Scientist: The target is a PadR N-terminal domain-containing transcription regulator from Gemmatimonadota.

Target sequence: MSPVRLTHATALILQALASGSRHGFQIMDVTGLASGTVYPVLRRLEREKAVASEWEDEDAAHEAGRRRRRIYGLTPSGQLLAEQARQRLAATQRVLAGGALGSMGPNGGRGG

Starting nanobody, numbered sequentially along the chain: EVQLVESGGGLVQAGGSLRLSCVASGITIRDKWMAWYRQPPGNERDWVATILVRSKYYADSVKGRFTVSRDNAKNTLYLQMNSLEPEDTATYYCWDNYSKIWGQGTLVTVSS

The structures and outcomes here all come from computational comparison of modelled complexes, not from measurement.

What do R54Y and Y57L, both in the binder's CDR2, do?

Colleague: Predicted binding is weaker, so the starting design remains the current lead. Binder Arg54 hydrogen-bonds to target Glu54 and the Trp55 backbone, while binder Tyr57 rests against target Ala52. The variant cannot be placed reliably, so its contacts are unknown and neither substitution can be singled out.

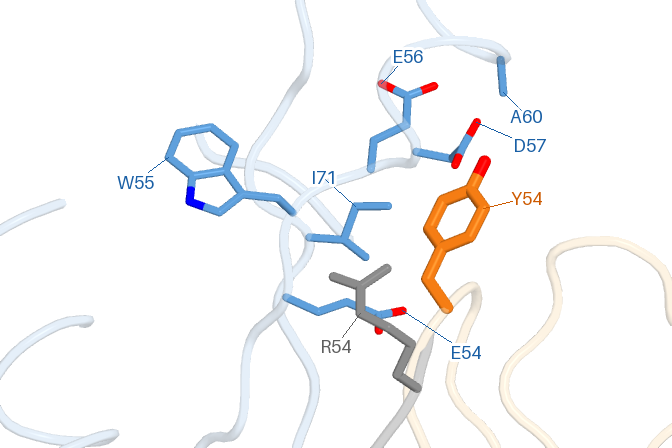
R54Y near target Glu54, Trp55 and Asp57, with the old side chain gray, the new one orange and target residues blue. The close-ups each come from a single predicted structure, whose polar contacts are dashed; only those that persist from model to model count as bonds in the text.

Scientist: What about W33F in CDR1 with N97Q in CDR3?

Colleague: The pair is expected to enhance affinity, and this variant becomes the current lead. Binder Trp33 lay against target Gly73, Leu74 and Thr75, whereas the smaller Phe33 settles against Ala52, Ile71, Tyr72 and Gly73. Binder Asn97 only grazed target Leu17 and Ala18, but the longer Gln97 hydrogen-bonds to the Leu74 backbone. Binder Tyr98 also gains a hydrogen bond to the target's Tyr72 backbone. A closer fit along this strand may be the reason, though either substitution could be responsible.

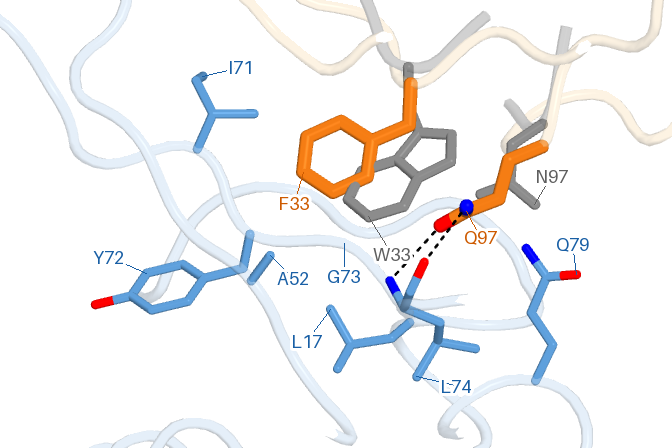
W33F and N97Q beside target Ala52 and Ile71 through Leu74.

Scientist: And Y98R with K100E, both in CDR3?

Colleague: Predicted binding is much weaker. In the current lead, Tyr98 lies against target Gly20 and Arg22 as well as bonding to Tyr72, and binder Lys100 hydrogen-bonds to the target's Ala18 backbone. The variant has no dependable pose. An arginine beside target Arg22 could be repelled, and glutamate cannot donate the hydrogen bond that lysine does.

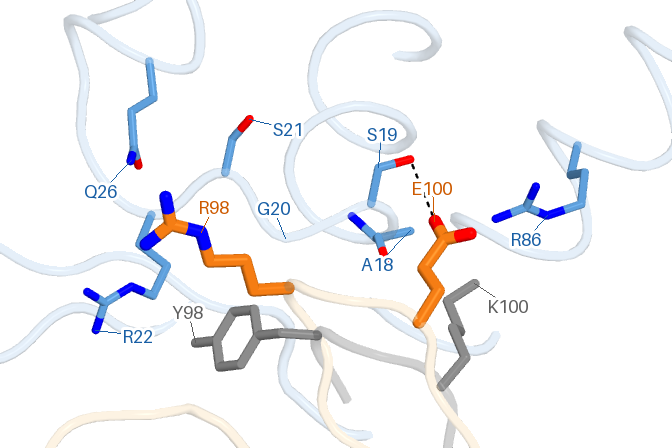
Y98R and K100E near target Ala18 through Arg22.

Scientist: How does valine fare in CDR2 and CDR3, with R54V and Y98V?

Colleague: It is expected to reduce affinity. Binder Val54 keeps the backbone hydrogen bond to target Glu54, but loses arginine's salt bridge to that residue and its bond to Trp55. Binder Val98 still touches target Gly20 but no longer reaches Arg22 or Tyr72. Both side chains are short and nonpolar, and either loss could matter.

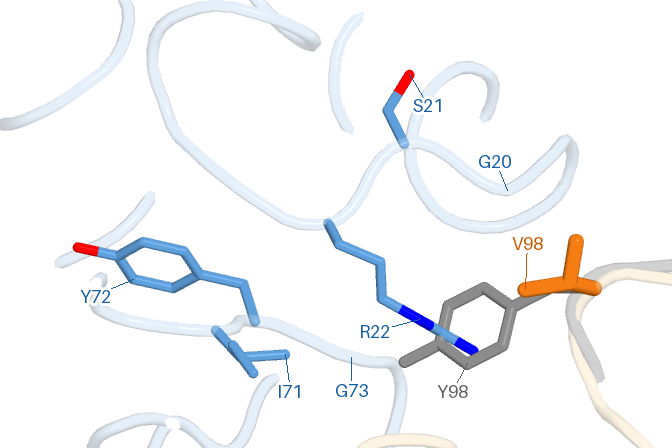
Y98V near target Gly20, Arg22 and Tyr72.

Scientist: What happens with R30K and F33L in CDR1?

Colleague: Predicted binding is far weaker, and the model finds no convincing arrangement. Binder Arg30 normally touches target Ala60 and forms a salt bridge with Glu63, while binder Phe33 covers the patch around target Ile71. Lysine keeps the charge and leucine the hydrophobicity, so the flat shape of the guanidinium group or the ring may matter.

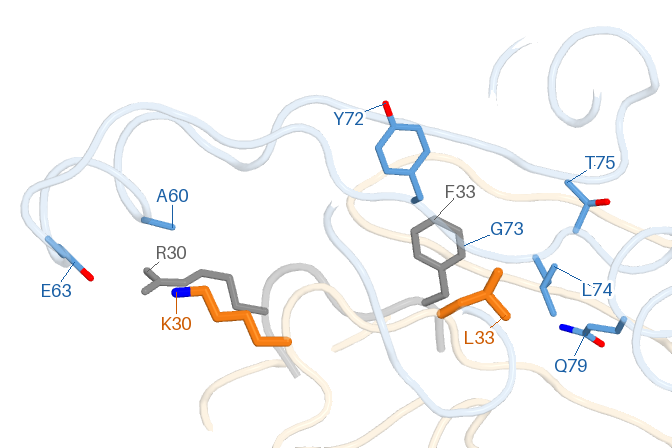
R30K and F33L with target Ala60, Glu63, Tyr72 and Gly73.

Scientist: Suppose F33L is paired with L52I in CDR2.

Colleague: That too is expected to reduce affinity sharply, again without a trustworthy pose. Binder Leu52 sits against target Glu54, and isoleucine branches closer to the backbone, which could disturb that fit. Suspicion falls on F33L because both variants share it, but it is not isolated in either.

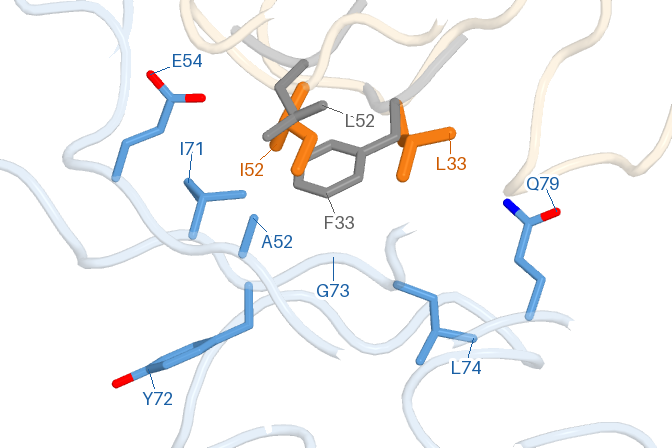
F33L and L52I near target Ala52, Glu54 and Ile71 through Gly73.

Scientist: What does D31E in CDR1 do alone?

Colleague: Predicted binding is essentially unchanged, and the current lead stays. Binder Glu31 keeps aspartate's contact with target Glu56 and its hydrogen bond to the Asp57 backbone, but loses the Ile71 contact and a backbone hydrogen bond to Arg22. Either acid leaves a negative charge close to the target's negative Glu56 and Asp57.

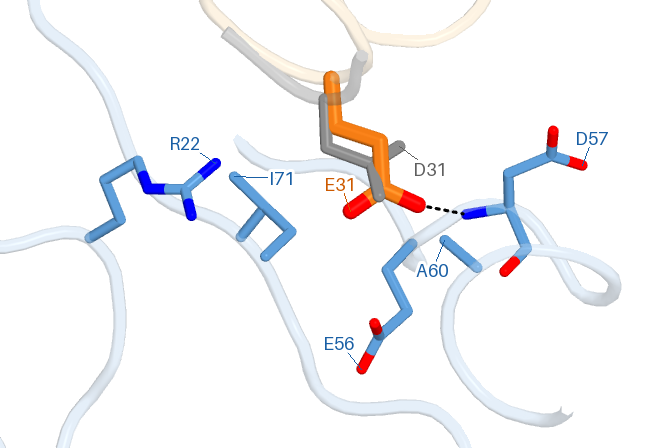
D31E among target Arg22, Glu56, Asp57 and Ile71.

Scientist: How about R30D in CDR1 and Y98T in CDR3?

Colleague: Predicted binding is much weaker, with no reliable placement. Binder Asp30 would offer a negative charge to target Glu63, where arginine made a salt bridge. Binder Thr98 is probably too short to span target Gly20, Arg22 and Tyr72 as tyrosine does. Either could explain the result.

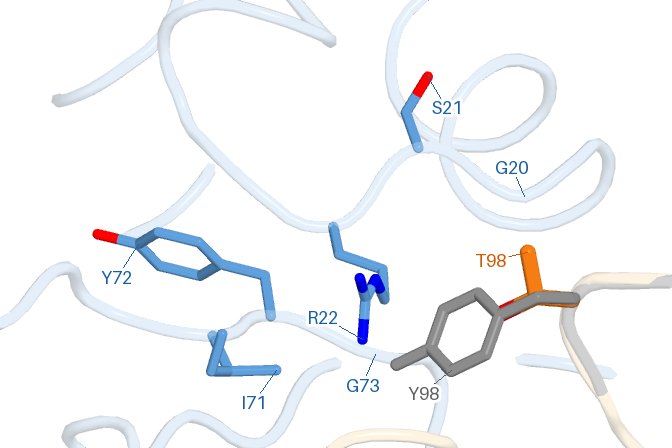
Y98T near target Gly20, Arg22 and Tyr72, with the variant overlaid on the earlier design's pose.

Scientist: And K32W in CDR1 with W95V in CDR3?

Colleague: Expected affinity stays about level, so neither is kept. Binder Lys32 put a positive charge near target Arg22, whereas Trp32 rests against it. Binder Val95 loses tryptophan's contact with target Gln79, and binder Lys100 moves its hydrogen bond from target Ala18 to Gln79. A gain and a loss may cancel, or both may be minor.

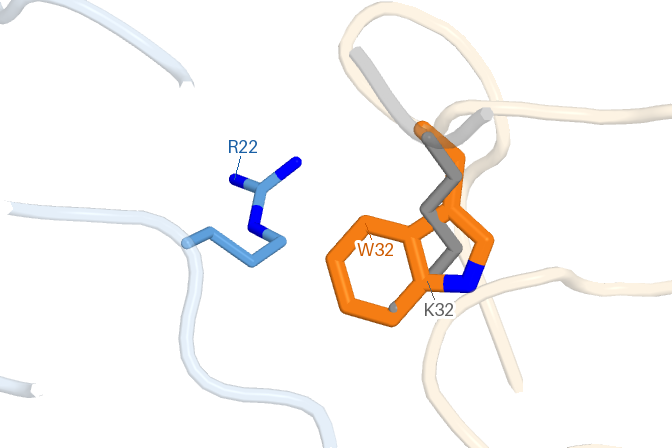
K32W beside target Arg22.

Scientist: What comes of S55H in CDR2?

Colleague: Predicted binding hardly moves, and serine stays. Binder His55 preserves the hydrogen bonding that Ser55 makes to target Glu54, backbone included, and also leans against it. The position seems to have room for a larger polar side chain without profiting from it.

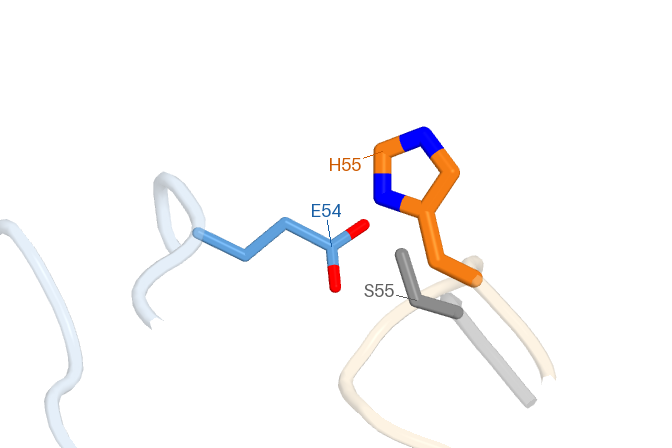
S55H beside target Glu54.

Scientist: What about K32N in CDR1 together with R54Y in CDR2?

Colleague: Predicted binding is stronger, and both pass into the current lead. Binder Asn32 hydrogen-bonds to target Arg22, where lysine presented a like charge. Binder Tyr54 gives up the salt bridge to target Glu54 and the bond to Trp55, but keeps the backbone bond to Glu54 and both touches and hydrogen-bonds to Asp57. Elsewhere, binder Phe33 gains contact with target Ser53, while binder Asp31 and Lys100 lose their bonds to target Arg22 and Ala18, respectively. Relief of charge repulsion is a plausible cause, but this pair alone cannot establish it.

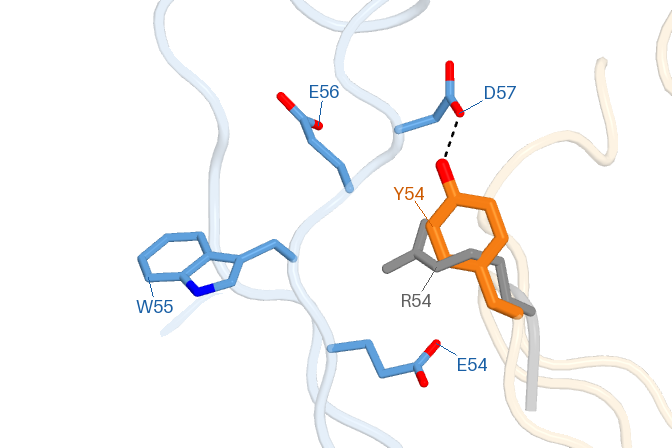
R54Y alongside target Glu54 through Asp57.

Scientist: How do Y54H in CDR2 and W95T in CDR3 compare with that?

Colleague: They are expected to reduce affinity greatly. Binder His54 keeps only the backbone bond to target Glu54, and binder Thr95 has no lasting contact where tryptophan met target Gln79. Binder Tyr37 picks up a hydrogen bond to that glutamine, but binder Asp31 no longer nestles against target Glu56, Asp57 and Ile71. The disturbance appears to spread into CDR1, though its source is unclear.

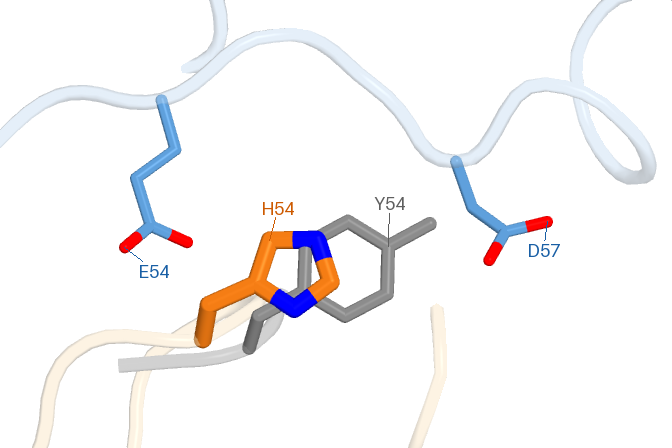
Y54H with target Glu54 and Asp57.

Scientist: What if F33W restores the original CDR1 tryptophan?

Colleague: Predicted binding becomes far weaker. Binder Trp33 touches the same target residues as phenylalanine, namely Ala52, Ser53 and Ile71 through Gly73, and binder Lys100 even regains its bond to target Ala18. The contacts do not explain the drop. The larger ring may fit less comfortably, and this lone substitution does show a preference for phenylalanine in the current lead.

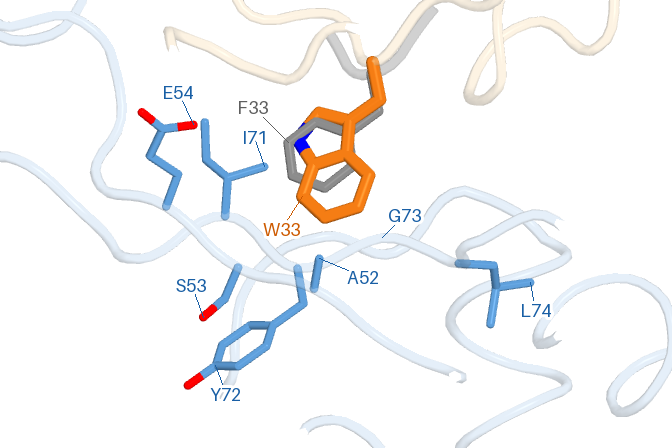
F33W against target Ala52, Ser53 and Ile71 through Gly73.

Scientist: And restoring the CDR2 arginine with Y54R?

Colleague: Predicted binding is about the same, so tyrosine stays. Binder Arg54 keeps the backbone bond to target Glu54 and loses tyrosine's interactions with Asp57, apparently at little cost. This suggests that K32N supplied most of the gain when it arrived with R54Y.

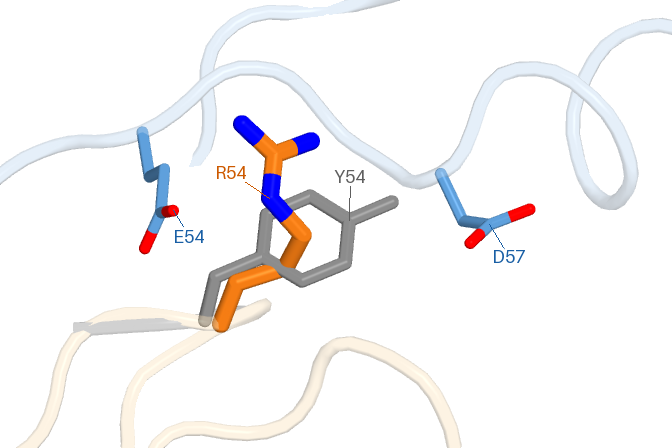
Y54R near target Glu54 and Asp57.

Scientist: What does R30F do in CDR1?

Colleague: A large reduction in affinity is expected. Binder Arg30 lies along target Asp57 and Ala60 and pairs with Glu63, whereas Phe30 finds no stable partner. Binder Phe33 also loses touch with target Ser53. This acidic stretch seems to favor arginine's charge and reach, and a nonpolar ring cannot replace the salt bridge.

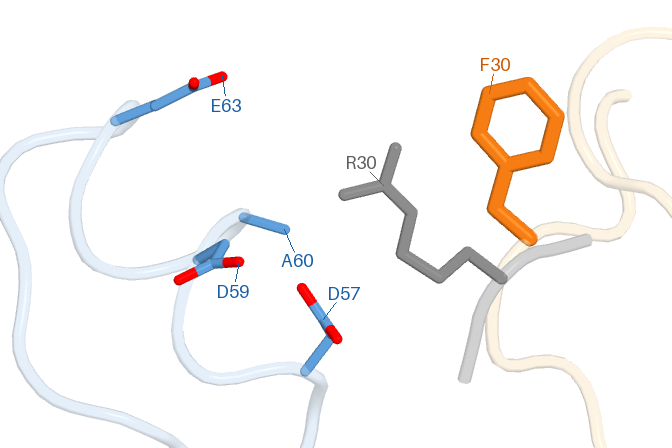
R30F near target Asp57, Ala60 and Glu63.

Scientist: Suppose Y54R comes with Y98S in CDR3.

Colleague: Then predicted binding is much weaker. Binder Arg54 trades the contacts with target Asp57 for a salt bridge to Glu54 and a bond to the Trp55 backbone. Binder Ser98 merely brushes target Ser19, Gly20 and Arg22, and the bond to Tyr72 is gone. Binder Phe33 and Gln97 also draw away from target Ser53 and Leu74, respectively. Since Y54R alone is neutral, losing the ring of binder Tyr98 is the likely cause.

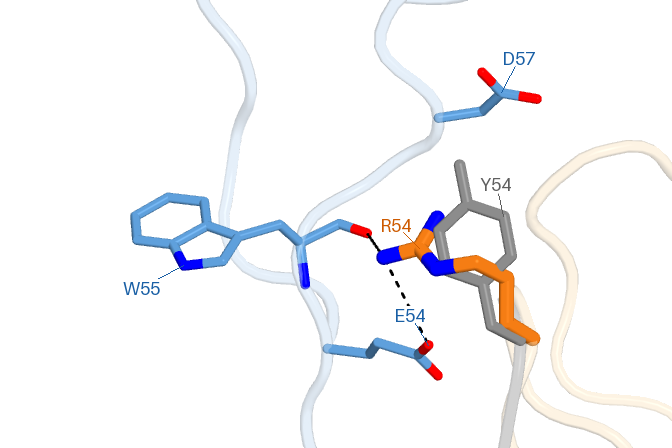
Y54R beside target Glu54, Trp55 and Asp57.

Scientist: What about D31N in CDR1?

Colleague: It is expected to enhance affinity and joins the current lead. Binder Asn31 keeps aspartate's contacts with target Glu56 and Ile71 and its hydrogen bond to the Asp57 backbone, though it lies less closely against Asp57. The clash of negative charges disappears, and binder Arg30 gains a salt bridge to target Asp57. Removing the charge while keeping the shape probably accounts for this, which fits D31E making no difference.

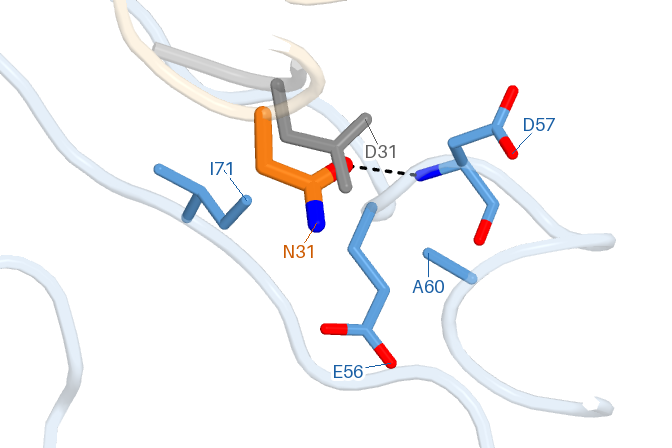
D31N among target Glu56, Asp57 and Ile71.

Scientist: How do L52H and Y54Q fare in CDR2?

Colleague: Predicted binding is far weaker. Binder Leu52 fits against target Ala52 and Glu54, which the more polar His52 hardly reaches. Binder Gln54 retains only the backbone bond to target Glu54, and binder Phe33 loses contact with target Ser53. Arginine also forgoes target Asp57 without penalty, so I suspect the loss of leucine, although the pair leaves that open.

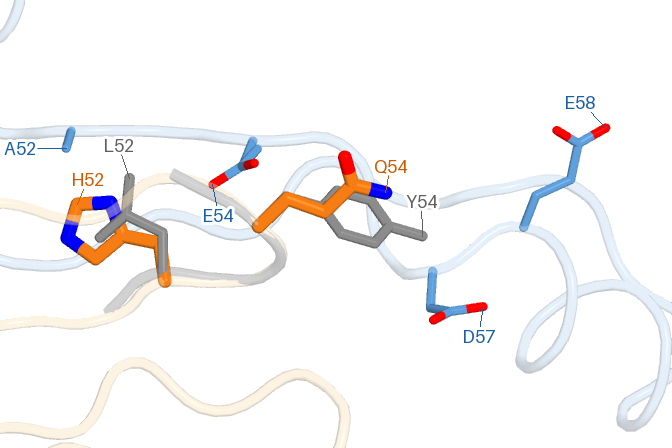
L52H and Y54Q near target Ala52, Glu54 and Asp57.

Scientist: And V53Y in CDR2 with W95A in CDR3?

Colleague: They are expected to reduce affinity sharply, and no credible pose emerges. Binder Val53 makes a backbone hydrogen bond to target Glu54 and tucks against Glu54, Glu56 and Asp57, where tyrosine may be too bulky. Alanine would probably lose the contact between binder Trp95 and target Gln79. The earlier neutral variant also lacked that tryptophan, which points tentatively to crowding by binder Tyr53.

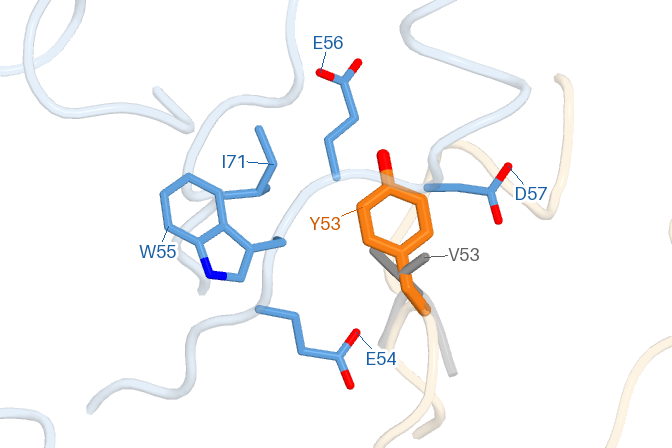
V53Y near target Glu54, Glu56 and Asp57.

Scientist: Which design comes out best overall?

Colleague: The current lead, carrying D31N, K32N, W33F, R54Y and N97Q. Its predicted binding is far stronger than that of the starting design, and its interface is modelled with confidence.

Its sequence is: EVQLVESGGGLVQAGGSLRLSCVASGITIRNNFMAWYRQPPGNERDWVATILVYSKYYADSVKGRFTVSRDNAKNTLYLQMNSLEPEDTATYYCWDQYSKIWGQGTLVTVSS

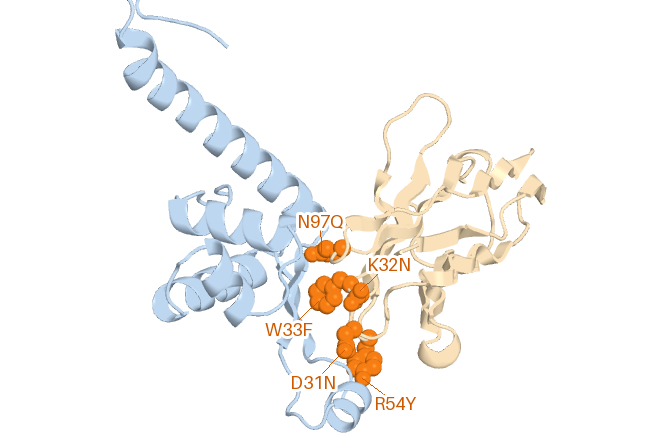
The whole final complex, with the target pale blue, the binder pale orange and side chains that differ from the start as orange spheres.

Scientist: So what does this target want from a binder?

Colleague: The predictions favor a CDR1 matched to the local charges. That means binder Arg30 reaching target Asp57 and Glu63, a neutral amide at binder position 31 beside target Glu56 and Asp57, and probably another at 32 to accept a hydrogen bond from target Arg22. At binder position 33, they favor phenylalanine over tryptophan against target Ala52, Ser53 and Ile71 through Gly73.

In CDR2, binder residues 53 to 55 hold target Glu54 through backbone hydrogen bonds. Position 54 accepts tyrosine or arginine, and 55 accepts serine or histidine. Binder Leu52 and a compact Val53 look worth keeping, though they are only ever changed in pairs.

In CDR3, the predictions favor Tyr98, lying over target Gly20 and Arg22 and bonding to the Tyr72 backbone. Binder Gln97 bonds to the target's Leu74 backbone, but its own contribution is not isolated. Binder Trp47 and Trp95 meet target Pro76 and Gln79, with less evidence about what those positions need.

The things to avoid are like charges facing the target's acidic stretch or Arg22, loss of binder Arg30, small side chains at binder position 98, and probably extra bulk at 53.